# An antibody Fv against the acidic loop of a YcgL domain

A glutamate that followed a phenylalanine in an acidic loop was the most distinctive residue of this site, held in the starting model between two arginines of the antibody. The target was a YcgL domain-containing protein from Gammaproteobacteria, and the sequence used may represent only one domain of it. All structures were computed, as was every judgement of whether a mutation helped, hurt or preserved binding; nothing was measured.

Target sequence: MLCYIYRCNLKPDMYIYLAEEDNFENMPKEIFDSLGIVEFSMELEMTPETKLAREDTPTVLNNLNKHGFHIQLASNESVEAIMARIATAKK

Starting Fv: VH: EVQLVESGGDLVKPGGSLKLSCAASGFDLSSFKTSWVRQTPDKRLEWVATISRSSSKGYYPDTVKGRFTISRDNAKNTLYLQMSSLKSEDTAMYYCTRQGLLPGGGALAMDYWGQGTSVTVSS VL: NIMMTQSPSSLAVSAGEKVTMNCKSSQSLLYKNWGRNRLAWYQQKPGQSPKLLIYWFSKRASGVPDRFTGSGSGTDFTLTISSVQTEDLAVYYCHQDYQKFTYTFGGGTKLEIK

Here is the predicted structure of the unmutated complex.
């Protein structure tokens, strides 16, 4: 499954996975509006065997299939947690 | 101002090949999804290719998949459509288009179209 | 694929009259979380390329006169011209970009001015 990964400049360590490039309209609008500026990071071909540094691959694939998006938060539970996380290493 | 100018349309025989060009100005092709849409002689519009803004991956309907290739040269700010194994049903006016973006993450439809370039496939 | 059906195929009216034309999709075009139907209308005047008229089913593109109104919901959409002008002679196309990379157009409605 092909997905598109974006980072939030105001919320480092937060990444958005989309099933369709630039299509944020499957997200609740309130959540999208809270992200500030999002920037494209990478396109990734995902399979059940794909290893992600901080995410559970089956969960990400399920969210992309069911909802069209997945939100990767920092490990400390805060939605304000900041970037420079491992997803950029897949460039 | 945004402009799209197509060129390379010609008369070709069935089975032939042709490469169309679209020179873009007023924006960077790498910042927008861009597409080729054709208009057949009966005035129907048909989407034929899209290239993602973030990579060079092309997308096609089944009618042209395997025969047409969309590509982009970012240094020249030019979009291309390589057509091969041409058929009479590929006869059309070929338009280059851009999909716009709005602040707040909404994608527009095809907000800018070129003037078109005419392709005729006839023996 | 999402099929788009336009009706009527053509119509002729006098300047100043109200015109409606319809576009029907084979499935819903609604993105519920944003309240947006992914339906656009294009105007193509004789000898010209298509021009974006309406996006997100009801929003007028820049420079489009107030007499053009898009409406509808889900699968049924209408373009209305409240008082037709002679320069509105064109073919009008609906277009969906709801389905990823399978964009489809309606067959068009030709508007003629008597």
């Amino acid at each position: 499954m092909l997905c598109y990964i974006y980072r939030c400049n105001l919320k480092p360590d937060m990444y958005i996975y989309l099933a369709e490039e630039d299509n944020f309209e499957n997200m609740p609008k309130e959540i999208f509006d809270s992200l500030g500026i999002v920037e494209f990071s990478m396109e990734l071909e995902m399979t059940p065997e794909t290893k992600l540094a901080r995410e559970d691959t089956p969960t990400v694939l399920n969210n992309l299939n069911k909802h069209g998006f997945h939100i990767q938060l920092a490990s400390n539970e805060s939605v304000e947690a900041i970037m420079a996380r491992i997803a950029t290493a897949k460039k | 101002e945004v402009q799209l100018v197509e060129s390379g349309g010609d008369l070709v025989k069935p089975g032939g090949s042709l490469k169309l060009s679209c020179a873009a100005s007023g924006f960077d092709l790498s910042s927008f999804k861009t597409s080729w849409v054709r208009q057949t002689p009966d005035k129907r519009l048909e989407w034929v290719a899209t290239i993602s803004r973030s990579s060079s991956k092309g997308y096609y309907p089944d009618t042209v998949k395997g025969r047409f290739t969309i590509s982009r040269d970012n240094a020249k700010n030019t979009l291309y459509l390589q057509m091969s194994s041409l058929k009479s049903e590929d006869t059309a006016m070929y338009y280059c288009t851009r999909q716009g973006l709005l602040p707040g993450g909404g994608a527009l439809a095809m907000d800018y179209w070129g003037q078109g370039t005419s392709v005729t496939v006839s023996s | 694929n999402i099929m788009m059906t336009q009706s009527p195929s053509s119509l002729a009216v006098s300047a100043g009259e109200k015109v409606t034309m319809n576009c029907k999709s084979s499935q819903s075009l609604l993105y519920k979380n944003w309240g947006r139907n992914r339906l656009a209308w294009y105007q193509q005047k004789p000898g010209q390329s298509p021009k974006l008229l309406i996006y997100w089913f009801s929003k007028r593109a820049s420079g489009v006169p107030d007499r053009f109104t898009g409406s509808g919901s889900g699968t049924d959409f209408t373009l209305t011209i409240s008082s037709v002008q002679t320069e509105d002679l064109a073919v009008y196309y609906c277009h969906q970009d709801y389905q990823k990379f399978t964009y489809t157009f309606g067959g068009g409605t030709k508007l003629e001015i008597k």

Numbering runs sequentially along each chain and follows no antibody scheme. Binder residues carry the prefix VH or VL.

That glutamate was target E25, and its partners were VL R36 and VL R38. Nearby, VL W34 lay against target F24, E25, K29 and F32, where the loop gave way to a helix. The heavy chain met the earlier part of the loop, target E21 and D22, through VH K33, R53 and S54, and also reached the strands bearing target L2, Y4, F40 and E43. Each step below was made on, and compared with, the best design at that point, called the parent.

## CDR-H3 and CDR-L1 around target F32

In step 1, the VH L101F variant was assessed, and the predicted verdict was beneficial. Neither the leucine nor the phenylalanine made a steady target contact at this CDR-H3 position, so the immediate comparison did not explain the gain. Models of later designs did place the ring against target F24, with V38 or D22 alongside, which suggested that a broad aromatic face could use that partly hydrophobic surface. VH L101F was carried forward.

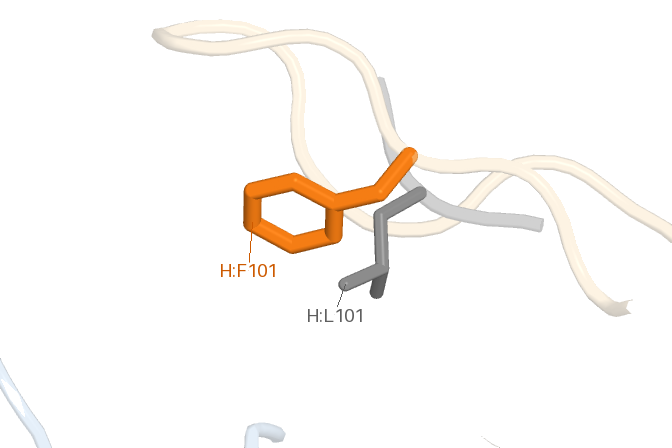
VH L101F, with no target residue near enough to draw; in the close-ups the old side chain is gray, the new one orange and target residues blue. Each close-up shows one of several predicted models, with close polar atoms joined by dashes; the text follows the consensus of the predictions, so the two can differ.

In step 2, VL Y31D+W34Y was predicted to make the binder far less potent than the parent. In CDR-L1, VL Y31 had hydrogen-bonded to target N23 and rested against E25 and N26. VL W34 had hydrogen-bonded to the backbone of target F24 and M27 while covering F24, E25, K29 and F32. The variant could not be placed on the target with confidence, so its contacts were unknown. Aspartate would bring a negative charge to an acidic loop, and tyrosine lacks the breadth and ring NH of tryptophan. Either could have done the damage, and the pair was discarded.

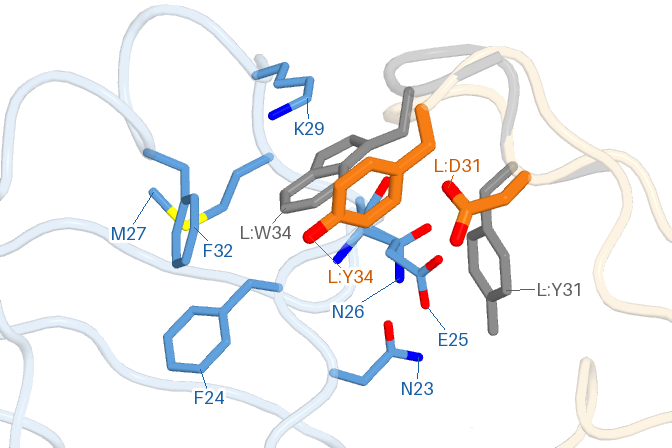
VL Y31D+W34Y laid onto the parent's pose, with target N23, F24, E25, N26, M27, K29 and F32.

In step 3, VH G104R+VL G35N was expected to raise affinity for the target. VH G104, in CDR-H3, had only grazed target F32, whereas the arginine lay against target I37. The long aliphatic stem of arginine can cover a hydrophobic side chain while leaving its charge in solvent. VL position 35, in CDR-L1, had no steady contact as either residue. Elsewhere, VH K33 gained a hydrogen bond to the backbone of target E21, and VH S52 gained one to target E43. The arginine offered the more visible explanation, but neither mutation was tested alone. Both entered the parent.

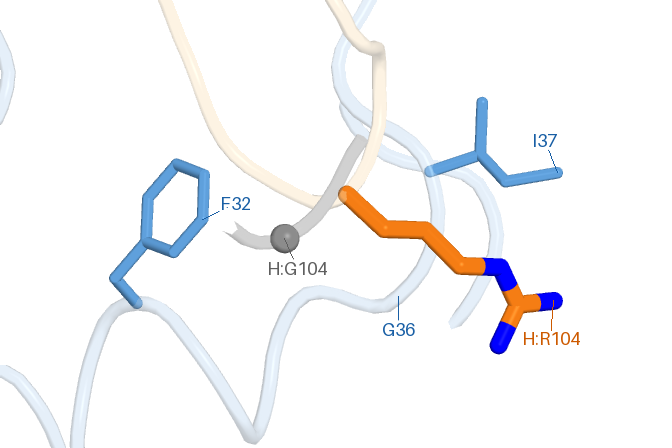
VH G104R, with target F32, G36 and I37.

As for VH G106A, in step 4, the binder ended up with worse predicted binding. The CDR-H3 glycine had brushed target F32, and the alanine made no steady contact. The larger changes lay earlier in the loop: VH F101 left target F24 and V38, and VH P103 lost its backbone-to-backbone hydrogen bond with V38. A new bond from VH R104 to the backbone of target D33 evidently did not compensate. Glycine allows backbone angles that other residues resist, so even a methyl group may have reshaped the loop. The parent was kept.

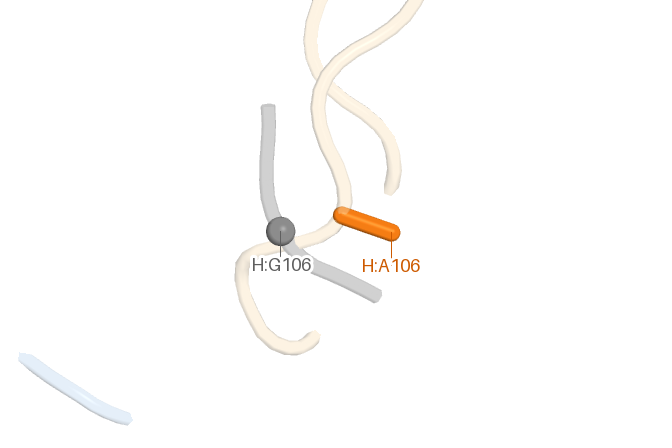
VH G106A, with no target residue close enough to be shown.

In step 5, the modelled affinity of VH G106V sank below the parent's. Valine did pack against target F32, which glycine had hardly reached, but the heavy chain's other contacts were rearranged. VH S54 picked up hydrogen bonds to target E21 and contact with F40. Meanwhile VH K33 lost its bond to the E21 backbone, VH S52 lost target E43, and VH R53 left F40. Since alanine and valine both fared worse, the likeliest reading was that this position needed the flexibility or small size of glycine more than an added hydrophobic contact. VH G106 stayed.

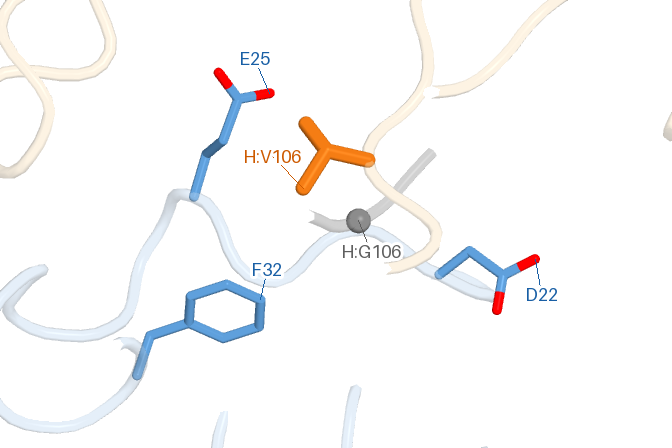
VH G106V, with target D22, E25 and F32.

## The CDR-H2 edge, CDR-H3 and the CDR-L1 tryptophan

Step 6 evaluated VH R53H, and the computed verdict was detrimental. The CDR-H2 arginine had formed salt bridges with target E21 and D22, hydrogen-bonded to E21 through its own backbone, and packed against E21 and F40. Histidine kept the packing and hydrogen-bonded to both acids, but made no salt bridge. VH S52 and S54 turned toward target E21, while the contacts of VH S52, S54 and S56 with target E43 disappeared. Histidine is shorter and mostly neutral, so it was probably a poor substitute for a full positive charge beside two carboxylates. The arginine was retained.

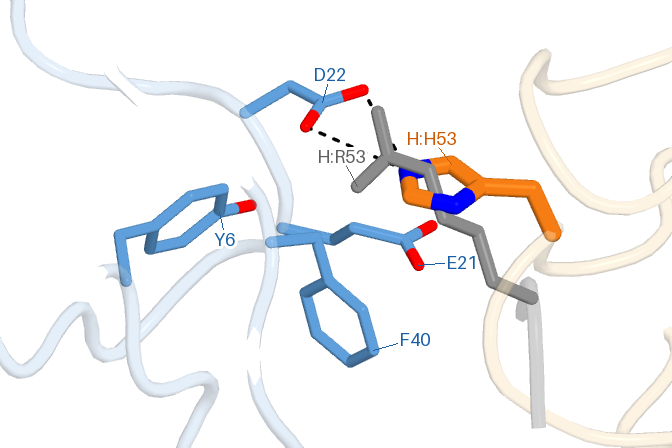
VH R53H, with target Y6, E21, D22 and F40.

In step 7, the prediction was that VH P103I would render the binder less potent. This CDR-H3 proline had rested on target I37 and formed a main-chain hydrogen bond with the backbone of V38, a strand residue. Isoleucine still touched I37, but that bond was gone, as were the contacts of VH F101 with V38 and VH R104 with I37. Proline restricts the backbone and may have held the loop in register with the strand, something hydrophobicity alone could not do. The mutation was dropped.

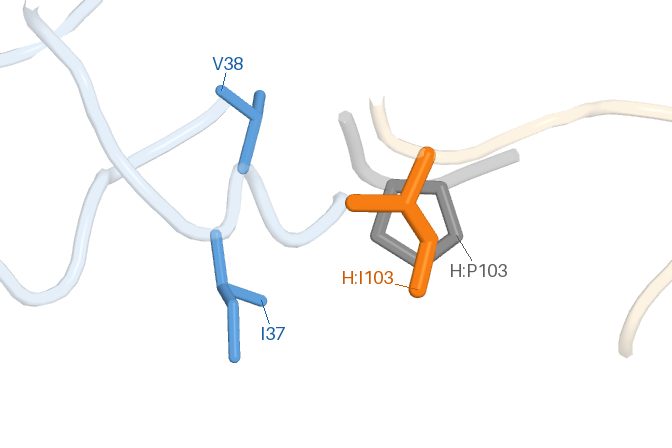
VH P103I, with target I37 and V38.

In step 8, VH G105P+VL W34F was expected to lower affinity sharply. VH G105, in CDR-H3, had made only glancing contact with target F32. VL W34 had covered target F24, E25, K29 and F32 and hydrogen-bonded to the backbone of M27. No reliable bound arrangement emerged for the variant. Phenylalanine is smaller than tryptophan and has no side-chain donor, while proline could have distorted a glycine-rich turn. This large loss and that of step 2 both involved VL W34, which pointed to the tryptophan, but each came with a second mutation that might have been responsible. The parent was unchanged.

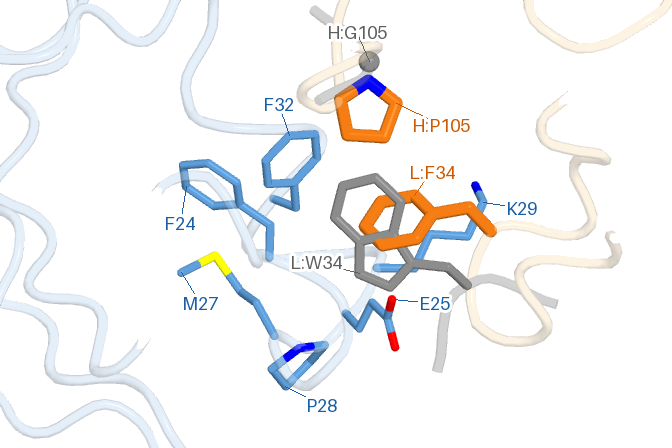
VH G105P+VL W34F, with target F24, E25, M27, P28, K29 and F32.

With VH S55G, in step 9, the binder came out binding better in the prediction. This CDR-H2 serine had hydrogen-bonded to target E43 in the starting design, but it had no steady contact in the parent, and neither did the glycine. The variant even lost hydrogen bonds from VH S52 to target E43, VH Y59 to target Y4, and VL Y31 to target N23. The contacts therefore did not account for the improvement, although glycine may have eased the CDR-H2 turn. VH S55G became part of the parent.

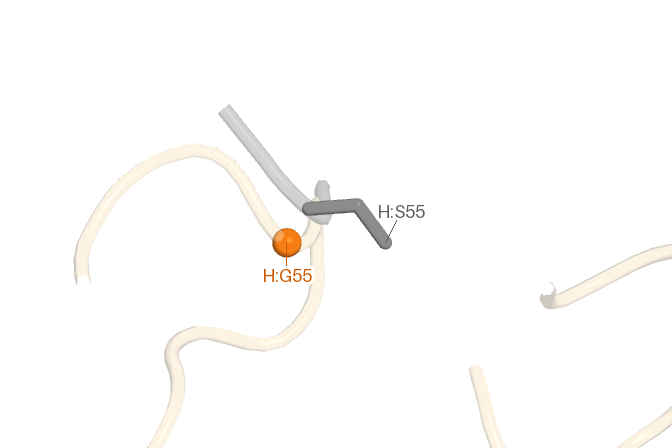
VH S55G, with no target residue within drawing distance.

## Around target E21, D22 and E25

In step 10, the predicted affinity of VH K33Q fell below that of the parent. The CDR-H1 lysine had hydrogen-bonded to the backbone of target E21 and lain against both E21 and D22. Glutamine kept only the packing on E21. Although it can donate hydrogen bonds, it is shorter and uncharged, and this acidic stretch seemed to prefer the reach and charge of lysine. The mutation was not kept.

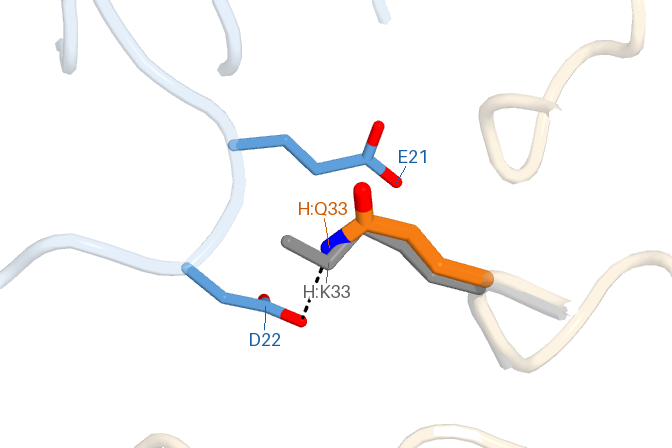
VH K33Q, with target E21 and D22.

Step 11 assessed VL R38K, which was computed to be inconsequential. Lysine preserved the salt bridge that this CDR-L1 arginine had made with target E25, and the only loss elsewhere was the packing of VH K33 on target D22. A positive charge appeared sufficient here, without any special need for the guanidinium group. With nothing gained, the parent kept its arginine.

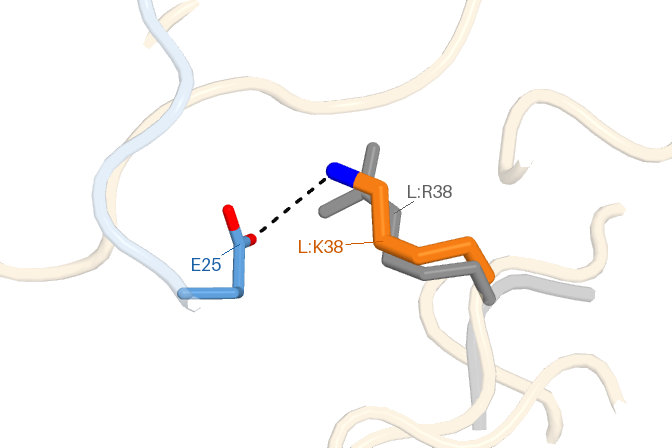
VL R38K, with target E25.

In step 12, VH F32Y left the binder about as potent as the parent, by prediction. This CDR-H1 position sat next to VH K33, but neither aromatic residue made a steady target contact. The added hydroxyl presumably had nothing on the target to engage. The phenylalanine remained.

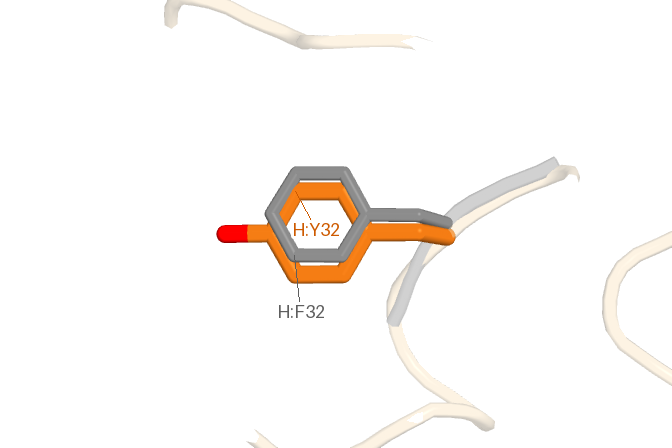
VH F32Y, with no target residue near enough to appear.

In step 13, VL Y31G was expected to leave affinity intact. In this parent the tyrosine only packed against target E25, and glycine reduced that to a faint touch. VL N33 gained a hydrogen bond to the E25 backbone, which may have offset the loss. The ring thus looked dispensable at this stage. That hinted that the trouble in step 2 came from the aspartate's charge or the replaced tryptophan, although the parent had changed since then. The mutation was not carried forward.

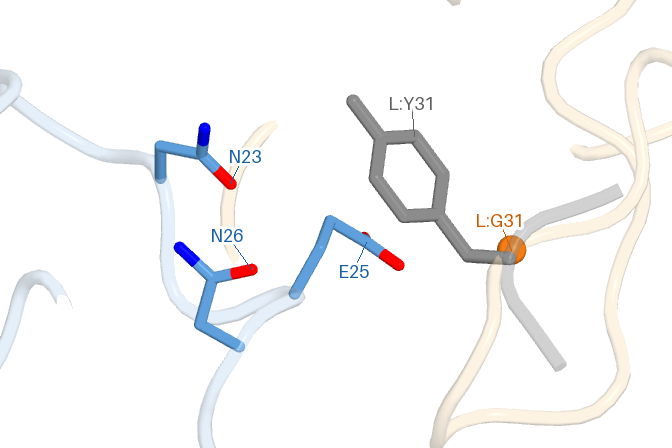
VL Y31G, with target N23, E25 and N26.

As for VH R53Q, in step 14, the binder was modelled as binding worse. The arginine's salt bridges to target E21 and D22, its backbone hydrogen bond to E21 and its packing on F40 all vanished, and glutamine held no steady contact. The Fv also shifted on the target. VH K33 no longer packed on E21 and D22, and VH S54 traded its bond to E43 for contact with F40. New hydrogen bonds from VH Y59 to target E21 and from the VH R104 backbone to target K29 did not make up the difference. Together with the histidine result, this suggested that a long, charged side chain anchored CDR-H2. VH R53 stayed.

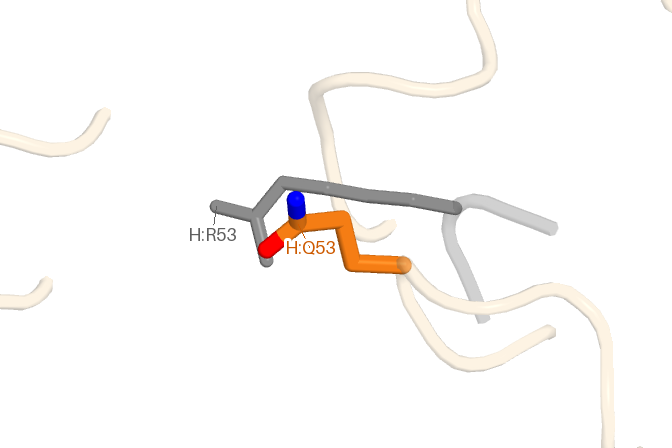
VH R53Q, with the parent laid onto the variant's pose and no target residue close enough to draw.

In step 15, the computed affinity of VH K33A dropped below the parent's. Alanine scarcely reached target E21, giving up the lysine's hydrogen bond to the E21 backbone and its packing on E21 and D22. A polar replacement and a small one had now both lost that bond and the D22 contact, consistent with a need for lysine's length and charged tip. The parent was retained.

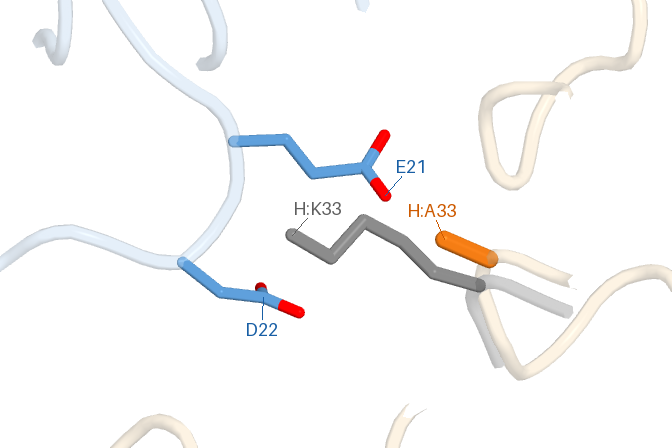
VH K33A, with target E21 and D22.

## The assembled interface

The best design was the one made in step 9, carrying VH S55G+L101F+G104R and VL G35N. Its predicted binding was far better than that of the starting Fv, though confidence in the modelled interface was only moderate.

Final Fv: VH: EVQLVESGGDLVKPGGSLKLSCAASGFDLSSFKTSWVRQTPDKRLEWVATISRSGSKGYYPDTVKGRFTISRDNAKNTLYLQMSSLKSEDTAMYYCTRQGFLPRGGALAMDYWGQGTSVTVSS VL: NIMMTQSPSSLAVSAGEKVTMNCKSSQSLLYKNWNRNRLAWYQQKPGQSPKLLIYWFSKRASGVPDRFTGSGSGTDFTLTISSVQTEDLAVYYCHQDYQKFTYTFGGGTKLEIK

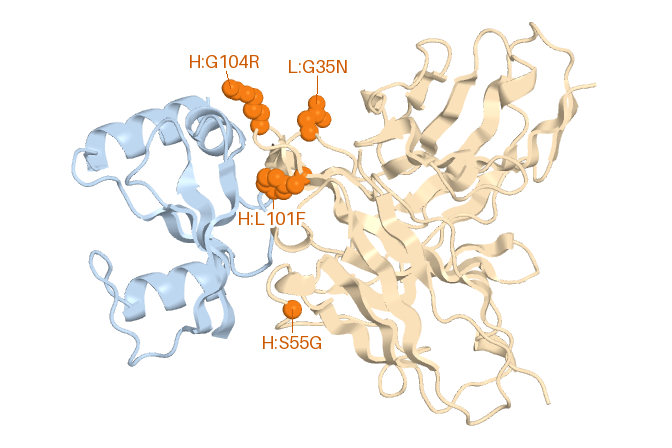
The final complex, with the target in pale blue, the binder in pale orange and the side chains that differ from the start as orange spheres.

The predictions favored positive charge along the acidic loop. Target E21 and D22 were best served by arginine at VH 53 and lysine at VH 33, and every replacement tried at either position fared worse. Target E25 paired with VL R36 and R38, with lysine an acceptable alternative at VL 38. At the edge, the small polar residues VH S54 and S56 hydrogen-bonded to target E43.

Beside those charges, the predictions favored broad side chains on the hydrophobic surface. VL W34 covered target F24 and F32 and bonded to the loop backbone, and it was best left in place, although it was never mutated alone. VH F101 lay on target D22 and F24. VH P103 and R104 shared target I37, with the proline also bonding to the V38 backbone. Glycine was preferred at VH 55 and VH 106, while VH 32 and VL 31 tolerated tyrosine and glycine, respectively.

The changes to avoid, on these predictions, were removing the charge at VH 33 or VH 53, replacing VH P103, and adding a side chain at VH 106, even one that reached target F32. An acid at VL 31, a proline at VH 105 and a smaller ring at VL 34 remained suspect, since each appeared only within a pair of mutations predicted to bind far worse.